The target was a SKI/SNO/DAC domain-containing protein from Bilateria.

Target sequence: MQAPIMHPSASSSNHVQLIEYRGAQVAAFNVEGRGALICLPQAFELFLKHFVGGLHTVYTKLKRLEIQPVVCNVEQVRILRGLGAIQPGVNRCKLIAPREFDILYADCTTSR

Starting minibinder sequence: NEKEKLLKEAARIIKKNGGLYFVSMAFKYSNEQLKIVLKYLREKGDEKTARRILALMKLRASQ

Modelled complex:
Amino acid sequence: MQAPIMHPSASSSNHVQLIEYRGAQVAAFNVEGRGALICLPQAFELFLKHFVGGLHTVYTKLKRLEIQPVVCNVEQVRILRGLGAIQPGVNRCKLIAPREFDILYADCTTSR
Amino acid sequence: NEKEKLLKEAARIIKKNGGLYFVSMAFKYSNEQLKIVLKYLREKGDEKTARRILALMKLRASQ
């Protein structure tokens, strides 16, 4: 059973929430048609920084995995920076579904 | 002793990477641990980092 099309904008794309993910709470926004998406730079710092060199590599890997993260709007970026979820110097902030990050994580951590 | 270990780690991270970097790592700590760090930050005069730690704790409490 799949939820019908709803008015997800009523949940506010600028309303930040924390969701439990991989043993930490991660900042997330609801995005119409996509559900709750987590802050990719934050998830990288929490879970991937020891496996890959930087966010550039993450975005390159996502492209090869055919995963298209959602670009944060200006207000979302401001909220994430004020909360401290994004490291200083991060110039691009995108949102990604937890299941998409799982795919990325597996790609980054599986030895071949 | 747990309190001392937490504060040494926080101080090390803040000195090496800055307070904002520490905040991004703080999402792994409990609010109990963050209360300890918050007191330390205020005593040190690091109000910018303290404000962000408090914001995280408040967001957690509101959910």
């Amino acid at each position: 059973m799949q939820a019908p099309i709803m008015h997800p904008s009523a949940s506010s794309s600028n309303h930040v929430q924390l969701i439990e993910y991989r043993g930490a709470q991660v900042a997330a926004f609801n995005v119409e048609g996509r559900g709750a998406l987590i802050c990719l730079p934050q998830a990288f710092e929490l879970f991937l920084k020891h496996f890959v060199g930087g966010l550039h590599t993450v975005y390159t890997k996502l492209k090869r995995l055919e995963i298209q993260p959602v670009v944060c709007n200006v207000e979302q970026v401001r909220i994430l920076r004020g909360l401290g979820a994004i490291q200083p110097g991060v110039n691009r902030c995108k949102l990604i579904a937890p299941r998409e990050f799982d795919i990325l994580y597996a790609d980054c951590t599986t030895s071949r | 002793n747990e309190k001392e270990k937490l504060l040494k780690e926080a101080a090390r991270i803040i000195k090496k990477n800055g307070g904002l970097y520490f905040v991004s790592m703080a999402f792994k700590y409990s609010n109990e641990q963050l209360k300890i760090v918050l007191k330390y930050l205020r005593e040190k005069g690091d109000e910018k980092t303290a404000r962000r730690i408090l914001a995280l704790m408040k967001l957690r409490a509101s959910q």

Every statement about binding was inferred from predicted structures, and nothing was measured.

## Mutant 1: R52W

The swap R52W, in helix 4 of the binder, ranked worse than the starting design, which remained the template. R52 had formed a hydrogen bond to the backbone of target R81, whereas the mutant could not be placed reliably on the target. A rigid indole was probably a poor substitute for a long, flexible hydrogen-bond donor.

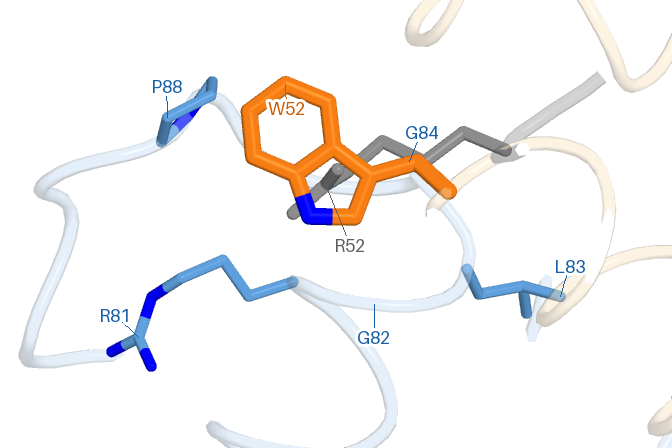
R52W near target R81, G82 and L83, with the old side chain in gray, the new one in orange and target residues in blue. Only one of the repeated predictions is pictured each time, with dashes for its possible hydrogen bonds; the discussion ignores those that don't recur across predictions.

## Mutant 2: L56R and Q63M

Together, L56R in helix 4 and Q63M at the binder's C terminus were expected to reduce affinity. L56 had grazed target L18 and L83, while Q63 had rested against target Q17 and L18 and hydrogen-bonded to the L18 backbone. No dependable binding mode emerged for the mutant. Either a charge beside the leucines or the loss of the glutamine amide could have been responsible.

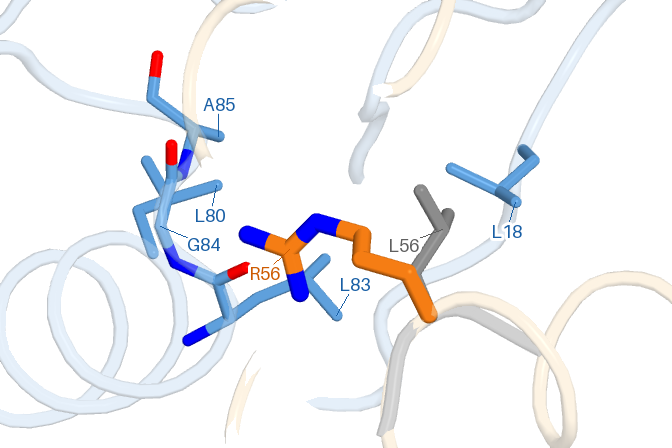
L56R near target L18 and L83, with the mutant superimposed on the template's pose.

## Mutant 3: S24T

With S24T in helix 2, the binder ranked far better. S24 had met target G84 through a hydrogen bond between their backbones. T24 bonded to the G84 backbone and also to target Q87, and binder L20 gained a backbone hydrogen bond to Q87. Threonine keeps serine's hydroxyl but adds a methyl group that limits rotation, which may have held the hydroxyl toward this target loop. The mutant became the template.

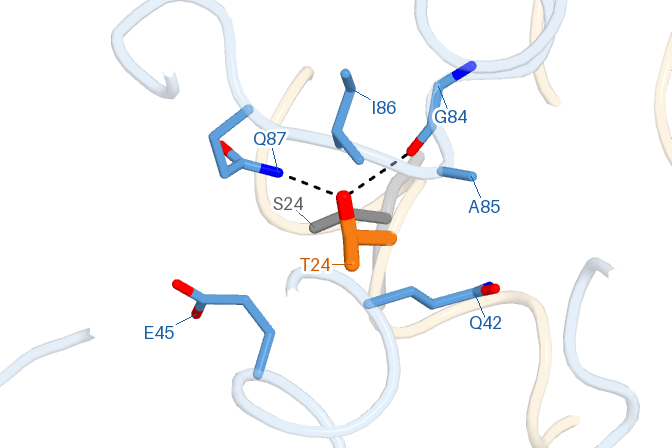
S24T beside target G84, A85, I86 and Q87.

## Mutant 4: T24E

Swapping the same position again, T24E, was expected to reduce affinity greatly. The threonine's hydrogen bonds to target G84 and Q87 gave way to simple packing on Q87, and the new carboxylate lay close to target E45, where like charges probably repelled. Binder K28 gained contact with target L46, but binder Y21, F27 and R52 lost contacts with target Q87, Q25 and G82, respectively.

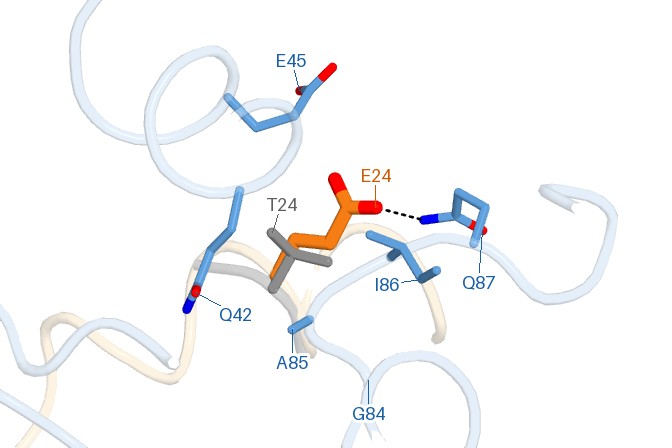
T24E among target E45, G84 and Q87.

## Mutant 5: R60H

The helix 4 swap R60H ranked worse than the template. Arginine had both packed against target Q25 and hydrogen-bonded to it. Histidine kept the packing and added target L18, but made no hydrogen bond. The shorter side chain apparently could not reproduce arginine's reach toward the glutamine.

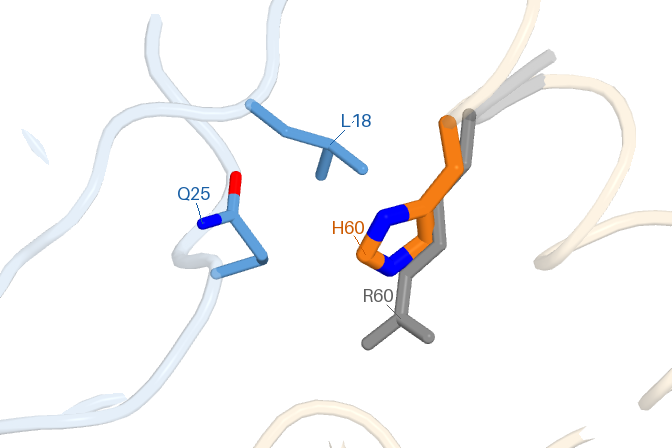
R60H beside target L18 and Q25.

## Mutant 6: F27K

For F27K in helix 2, a large reduction in affinity was predicted. F27 had nestled among target L18, Q25, Q42, L83 and A85, with its backbone hydrogen-bonded to that of Q25. The lysine mutant had no trustworthy placement. This partly hydrophobic site probably needed a broad, nonpolar ring and offered little compensation for stripping water from a charge.

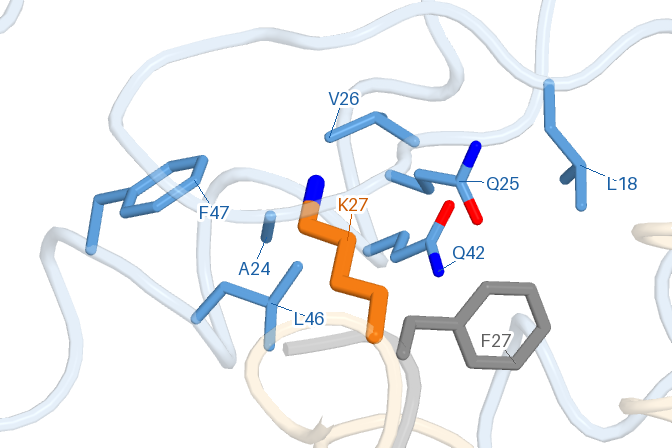
F27K near target L18, Q25 and Q42, with the mutant overlaid on the template's pose.

## Mutant 7: Y21G and T24I

The helix 2 pair Y21G and T24I ranked worse. Y21 had hydrogen-bonded to target K49 and leaned on Q87, which glycine only brushed. I24 packed against target E45, A85, I86 and Q87 but lacked the threonine's hydrogen bonds, and binder L20 lost its backbone bond to Q87. Nonpolar packing seemed not to replace the polar contacts, although the cost could not be divided between the swaps.

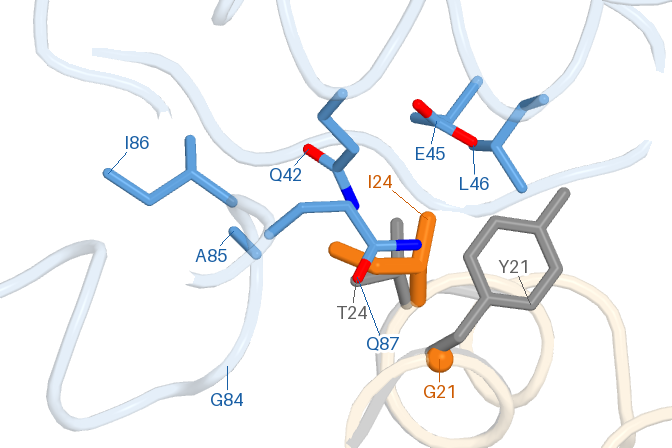
T24I and Y21G with target E45, A85, I86 and Q87.

## Mutant 8: Q63I

At the binder's last residue, Q63I was expected to reduce affinity sharply. Isoleucine still touched target L18, but gave up glutamine's packing on target Q17 and its hydrogen bond to the L18 backbone. The amide may have fastened the binder's tail to this target strand in a way that a hydrocarbon could not.

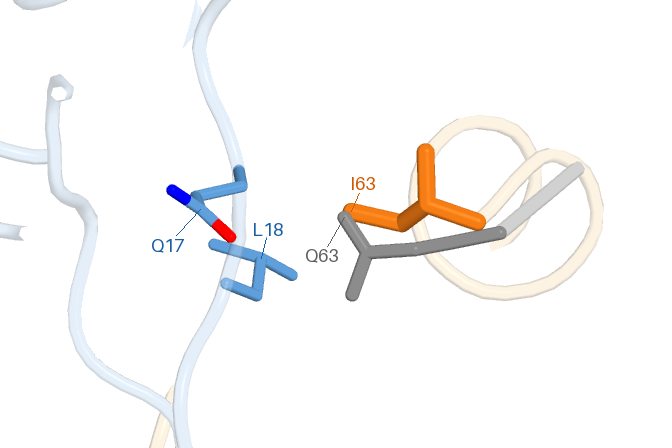
Q63I beside target Q17 and L18.

## Mutant 9: Y21N

The single swap Y21N in helix 2 ranked far worse. Asparagine made no bond to target K49 and scarcely reached Q87, where the tyrosine had packed. Binder L20 and R52 also lost hydrogen bonds to target Q87 and G82, and binder M25 left target E45, although binder K28 gained target L46. Polarity alone seemed insufficient without tyrosine's length and ring.

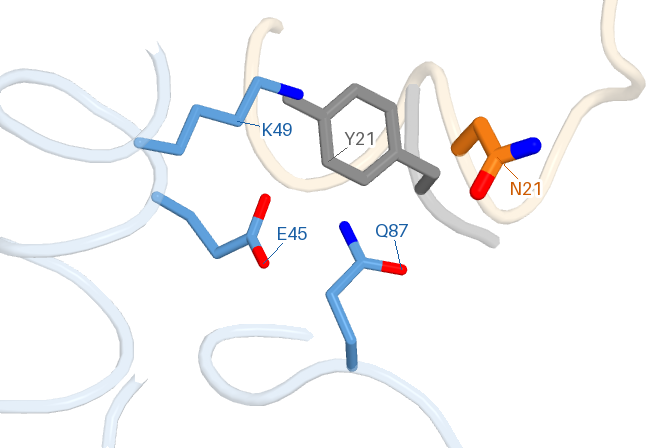
Y21N near target E45, K49 and Q87.

## Mutant 10: V23Y

Affinity was expected to fall steeply with V23Y in helix 2. Like valine, tyrosine lay against target G84, and it added a hydrogen bond to the backbone of target L83, while binder K28 picked up target L46. However, binder T24 lost its bonds to target G84 and Q87, and binder L20 lost its backbone bond to Q87. The bulky ring probably made its new contact at its neighbors' expense.

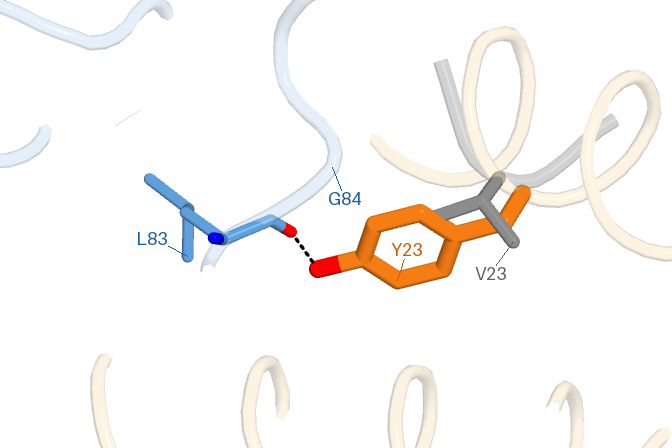
V23Y beside target L83 and G84.

## Mutant 11: L20P and N31D

Combining L20P in helix 2 with N31D in helix 3 was expected to enhance affinity. Where L20 had made a backbone hydrogen bond to target Q87, P20 packed against target P88, and binder T24 gained contact with target A85. Neither residue at binder position 31 touched the target consistently. Proline may have stiffened the backbone while supplying a compact nonpolar surface, but an indirect effect of D31 could not be excluded. Both swaps were carried into the template.

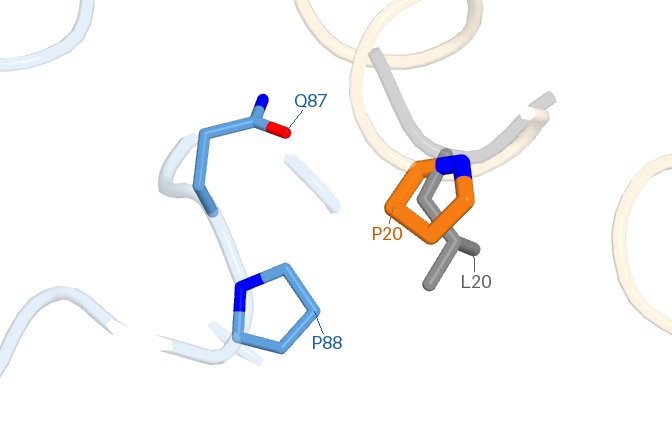
L20P beside target Q87 and P88.

## Mutant 12: L59F

The mutant carrying L59F in helix 4 ranked better and became the template. Phenylalanine touched the same target residues as leucine had: V16, L18 and L83. Its larger surface plausibly covered this hydrophobic patch more fully. Elsewhere, binder T24 gained a backbone hydrogen bond to target Q42 and binder K28 met target L46, while packing was lost between binder T24 and target E45 and between binder Q63 and target Q17.

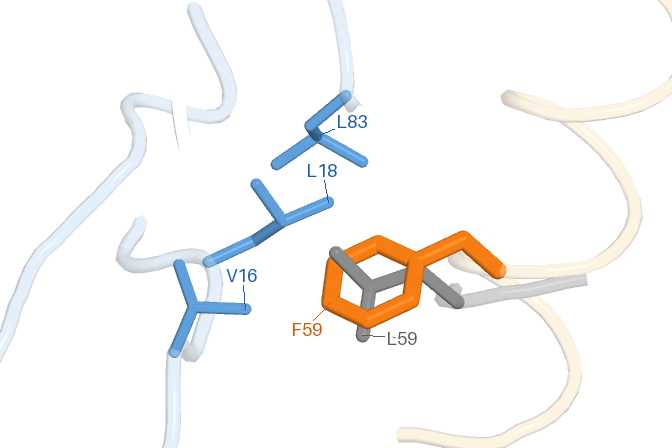
L59F against target V16, L18 and L83.

## Mutant 13: F27D and F59L

Pairing F27D in helix 2 with the reversion F59L in helix 4 gave a mutant that ranked far worse. The rings had shared target L18 and L83, and without them the binder's position was uncertain. Leucine at 59 had supported binding in earlier models, so suspicion fell on placing aspartate in a partly nonpolar site, much as with F27K. This mutant did not separate the two effects, however.

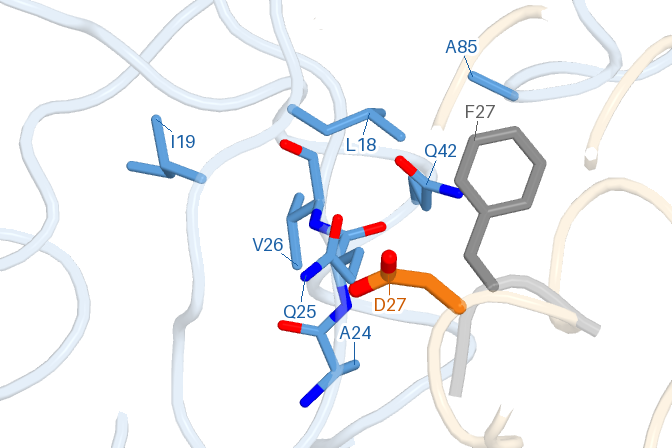
F27D near target L18, Q25, Q42 and A85, with the mutant superimposed on the template's pose.

## Mutant 14: P20G

P20G, in helix 2, was expected to reduce affinity substantially. In the current template, P20 had both packed on target P88 and made a backbone hydrogen bond to Q87. With glycine the binder shifted, leaving that residue in faint contact with target Q42 and L46. Binder Y21 gained packing on L46 but lost its hydrogen bonds to target E45, K49 and Q87. Glycine's flexibility and missing side chain probably loosened this end of the helix.

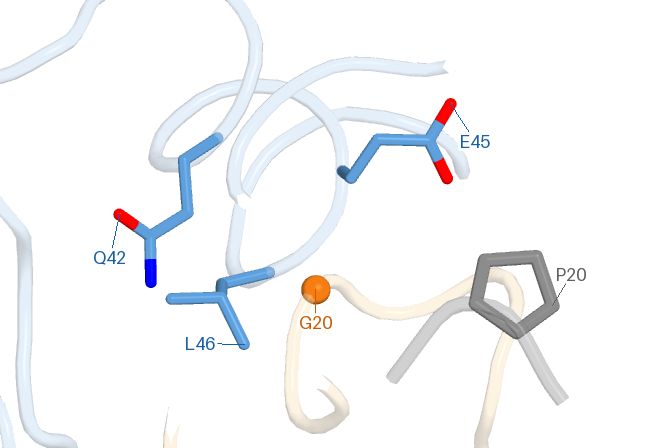
P20G near target Q42, E45 and L46, with the template overlaid on the mutant's pose.

## Mutant 15: V23Y

When V23Y was repeated on the template containing P20, D31 and F59, it again ranked far worse. V23 had sat against target G84, and this time no convincing arrangement was found for the tyrosine mutant. The same outcome in two backgrounds suggested that there was little room beside this target glycine.

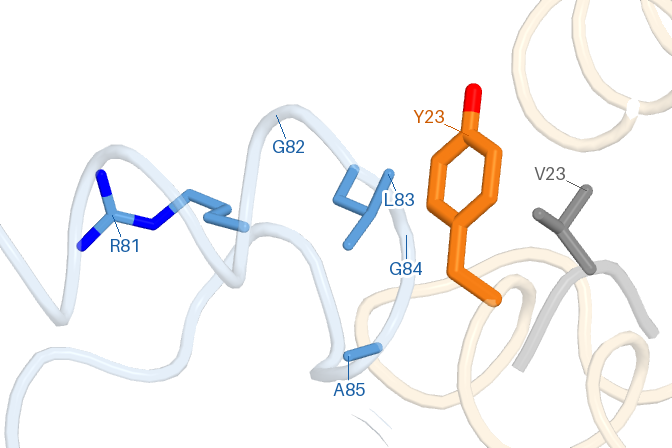
V23Y near target G82, L83 and G84, with the mutant placed in the template's pose.

## Mutant 16: R60K

The swap R60K in helix 4 was predicted to reduce affinity greatly. R60 had packed against target Q25, whereas lysine made no lasting contact. Binder T24 also lost its backbone hydrogen bonds to target Q42 and G84 and its packing on A85. Positive charge therefore seemed insufficient. As with R60H, the missing feature may have been arginine's long reach and flat guanidinium group.

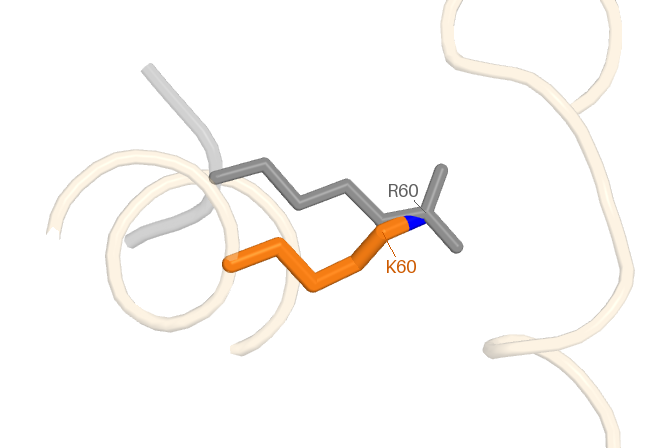
R60K with the template overlaid on the mutant's pose and no target residue near enough to draw.

## Mutant 17: K28Y

With K28Y in helix 2, the design ranked far worse. Lysine had packed on target L46, while tyrosine spread across target A24, L46 and F47 and hydrogen-bonded to the L46 backbone. Meanwhile, binder Y21 lost its bond and packing with target E45, and binder T24 lost its backbone bond to target Q42. Those losses may have outweighed the gains, though the contacts did not fully explain so large a drop.

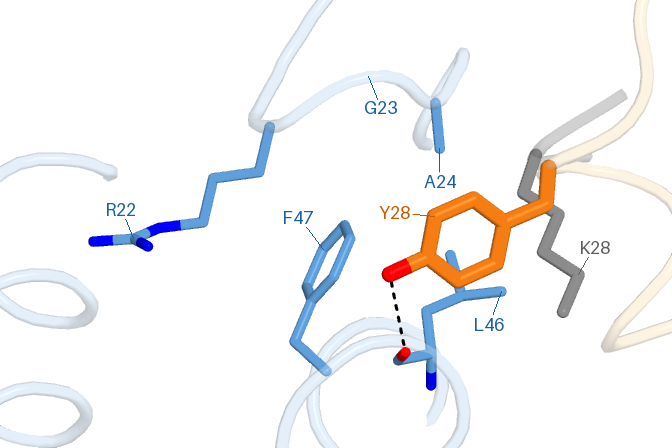
K28Y among target A24, L46 and F47.

## Mutant 18: T24I

Made on its own, T24I was expected to reduce affinity severely. T24 had hydrogen-bonded to target Q42, G84 and Q87 and packed on Q42 and A85. The mutant docked differently, with I24 merely skimming target L18 and Q25. Both side chains are branched at the beta carbon, so the likely cause was the exchange of a hydroxyl for a larger, nonpolar ethyl group.

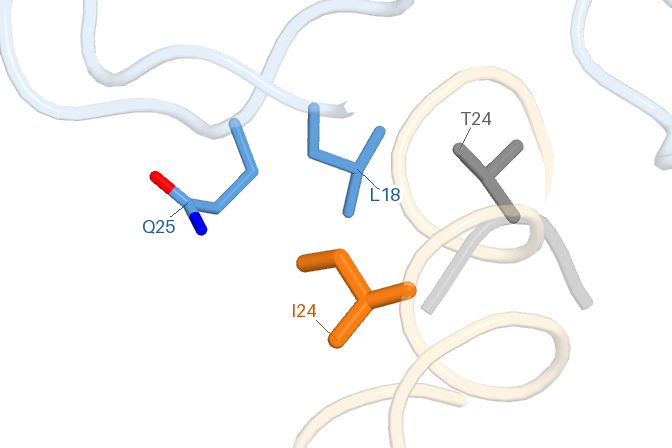
T24I near target L18 and Q25, with the template superimposed on the mutant's pose.

## Mutant 19: Y21Q

The helix 2 swap Y21Q ranked far worse than the template. Y21 had hydrogen-bonded to target E45 and K49, packed on E45 and Q87, and made a backbone bond to Q87. The glutamine mutant could not be positioned with any certainty. Like asparagine, glutamine probably failed to combine a broad packing surface with a distant polar tip.

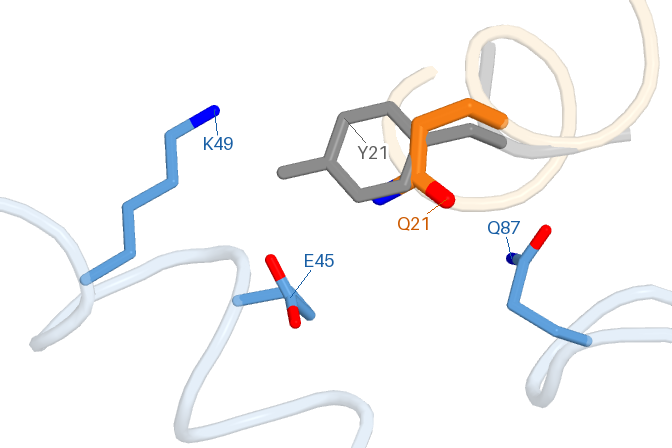
Y21Q near target E45, K49 and Q87, with the mutant overlaid on the template's pose.

## The final design and the target's preferences

The best design was mutant 12, which carried L20P, S24T, N31D and L59F. It ranked far better than the starting design, and its interface was predicted with confidence.

Final sequence: NEKEKLLKEAARIIKKNGGPYFVTMAFKYSDEQLKIVLKYLREKGDEKTARRILALMKFRASQ

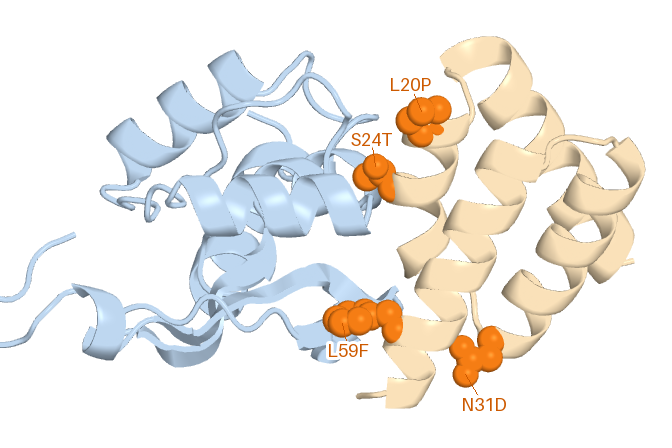
The whole final complex, with the target in pale blue, the binder in pale orange and side chains that differ from the start as orange spheres.

The predictions favored a binder whose helix 2 made closely fitted polar contacts with the target loop from G84 to P88 and with target Q42, E45 and K49. Binder position 24 did best with threonine's small, hydroxyl-bearing side chain, and position 21 with tyrosine's ring and polar tip. Compact valine was preferred to tyrosine at 23, and rigid proline to glycine at 20.

Beside this network, the models favored phenylalanines at binder positions 27 and 59, covering the hydrophobic patch around target L18 and L83. Around the edge they preferred long polar side chains: arginine at 52 for the backbone of target R81, arginine at 60 for target Q25, and glutamine at 63, although the tail was not among the final design's main contacts.

The predictions disfavored a charge at binder position 27, an acidic or purely nonpolar side chain at 24, shorter residues at 21 or 60, and large aromatic rings at 23, 28 or 52. New contacts tended not to help when they came at the cost of the hydrogen bonds made by binder Y21 and T24.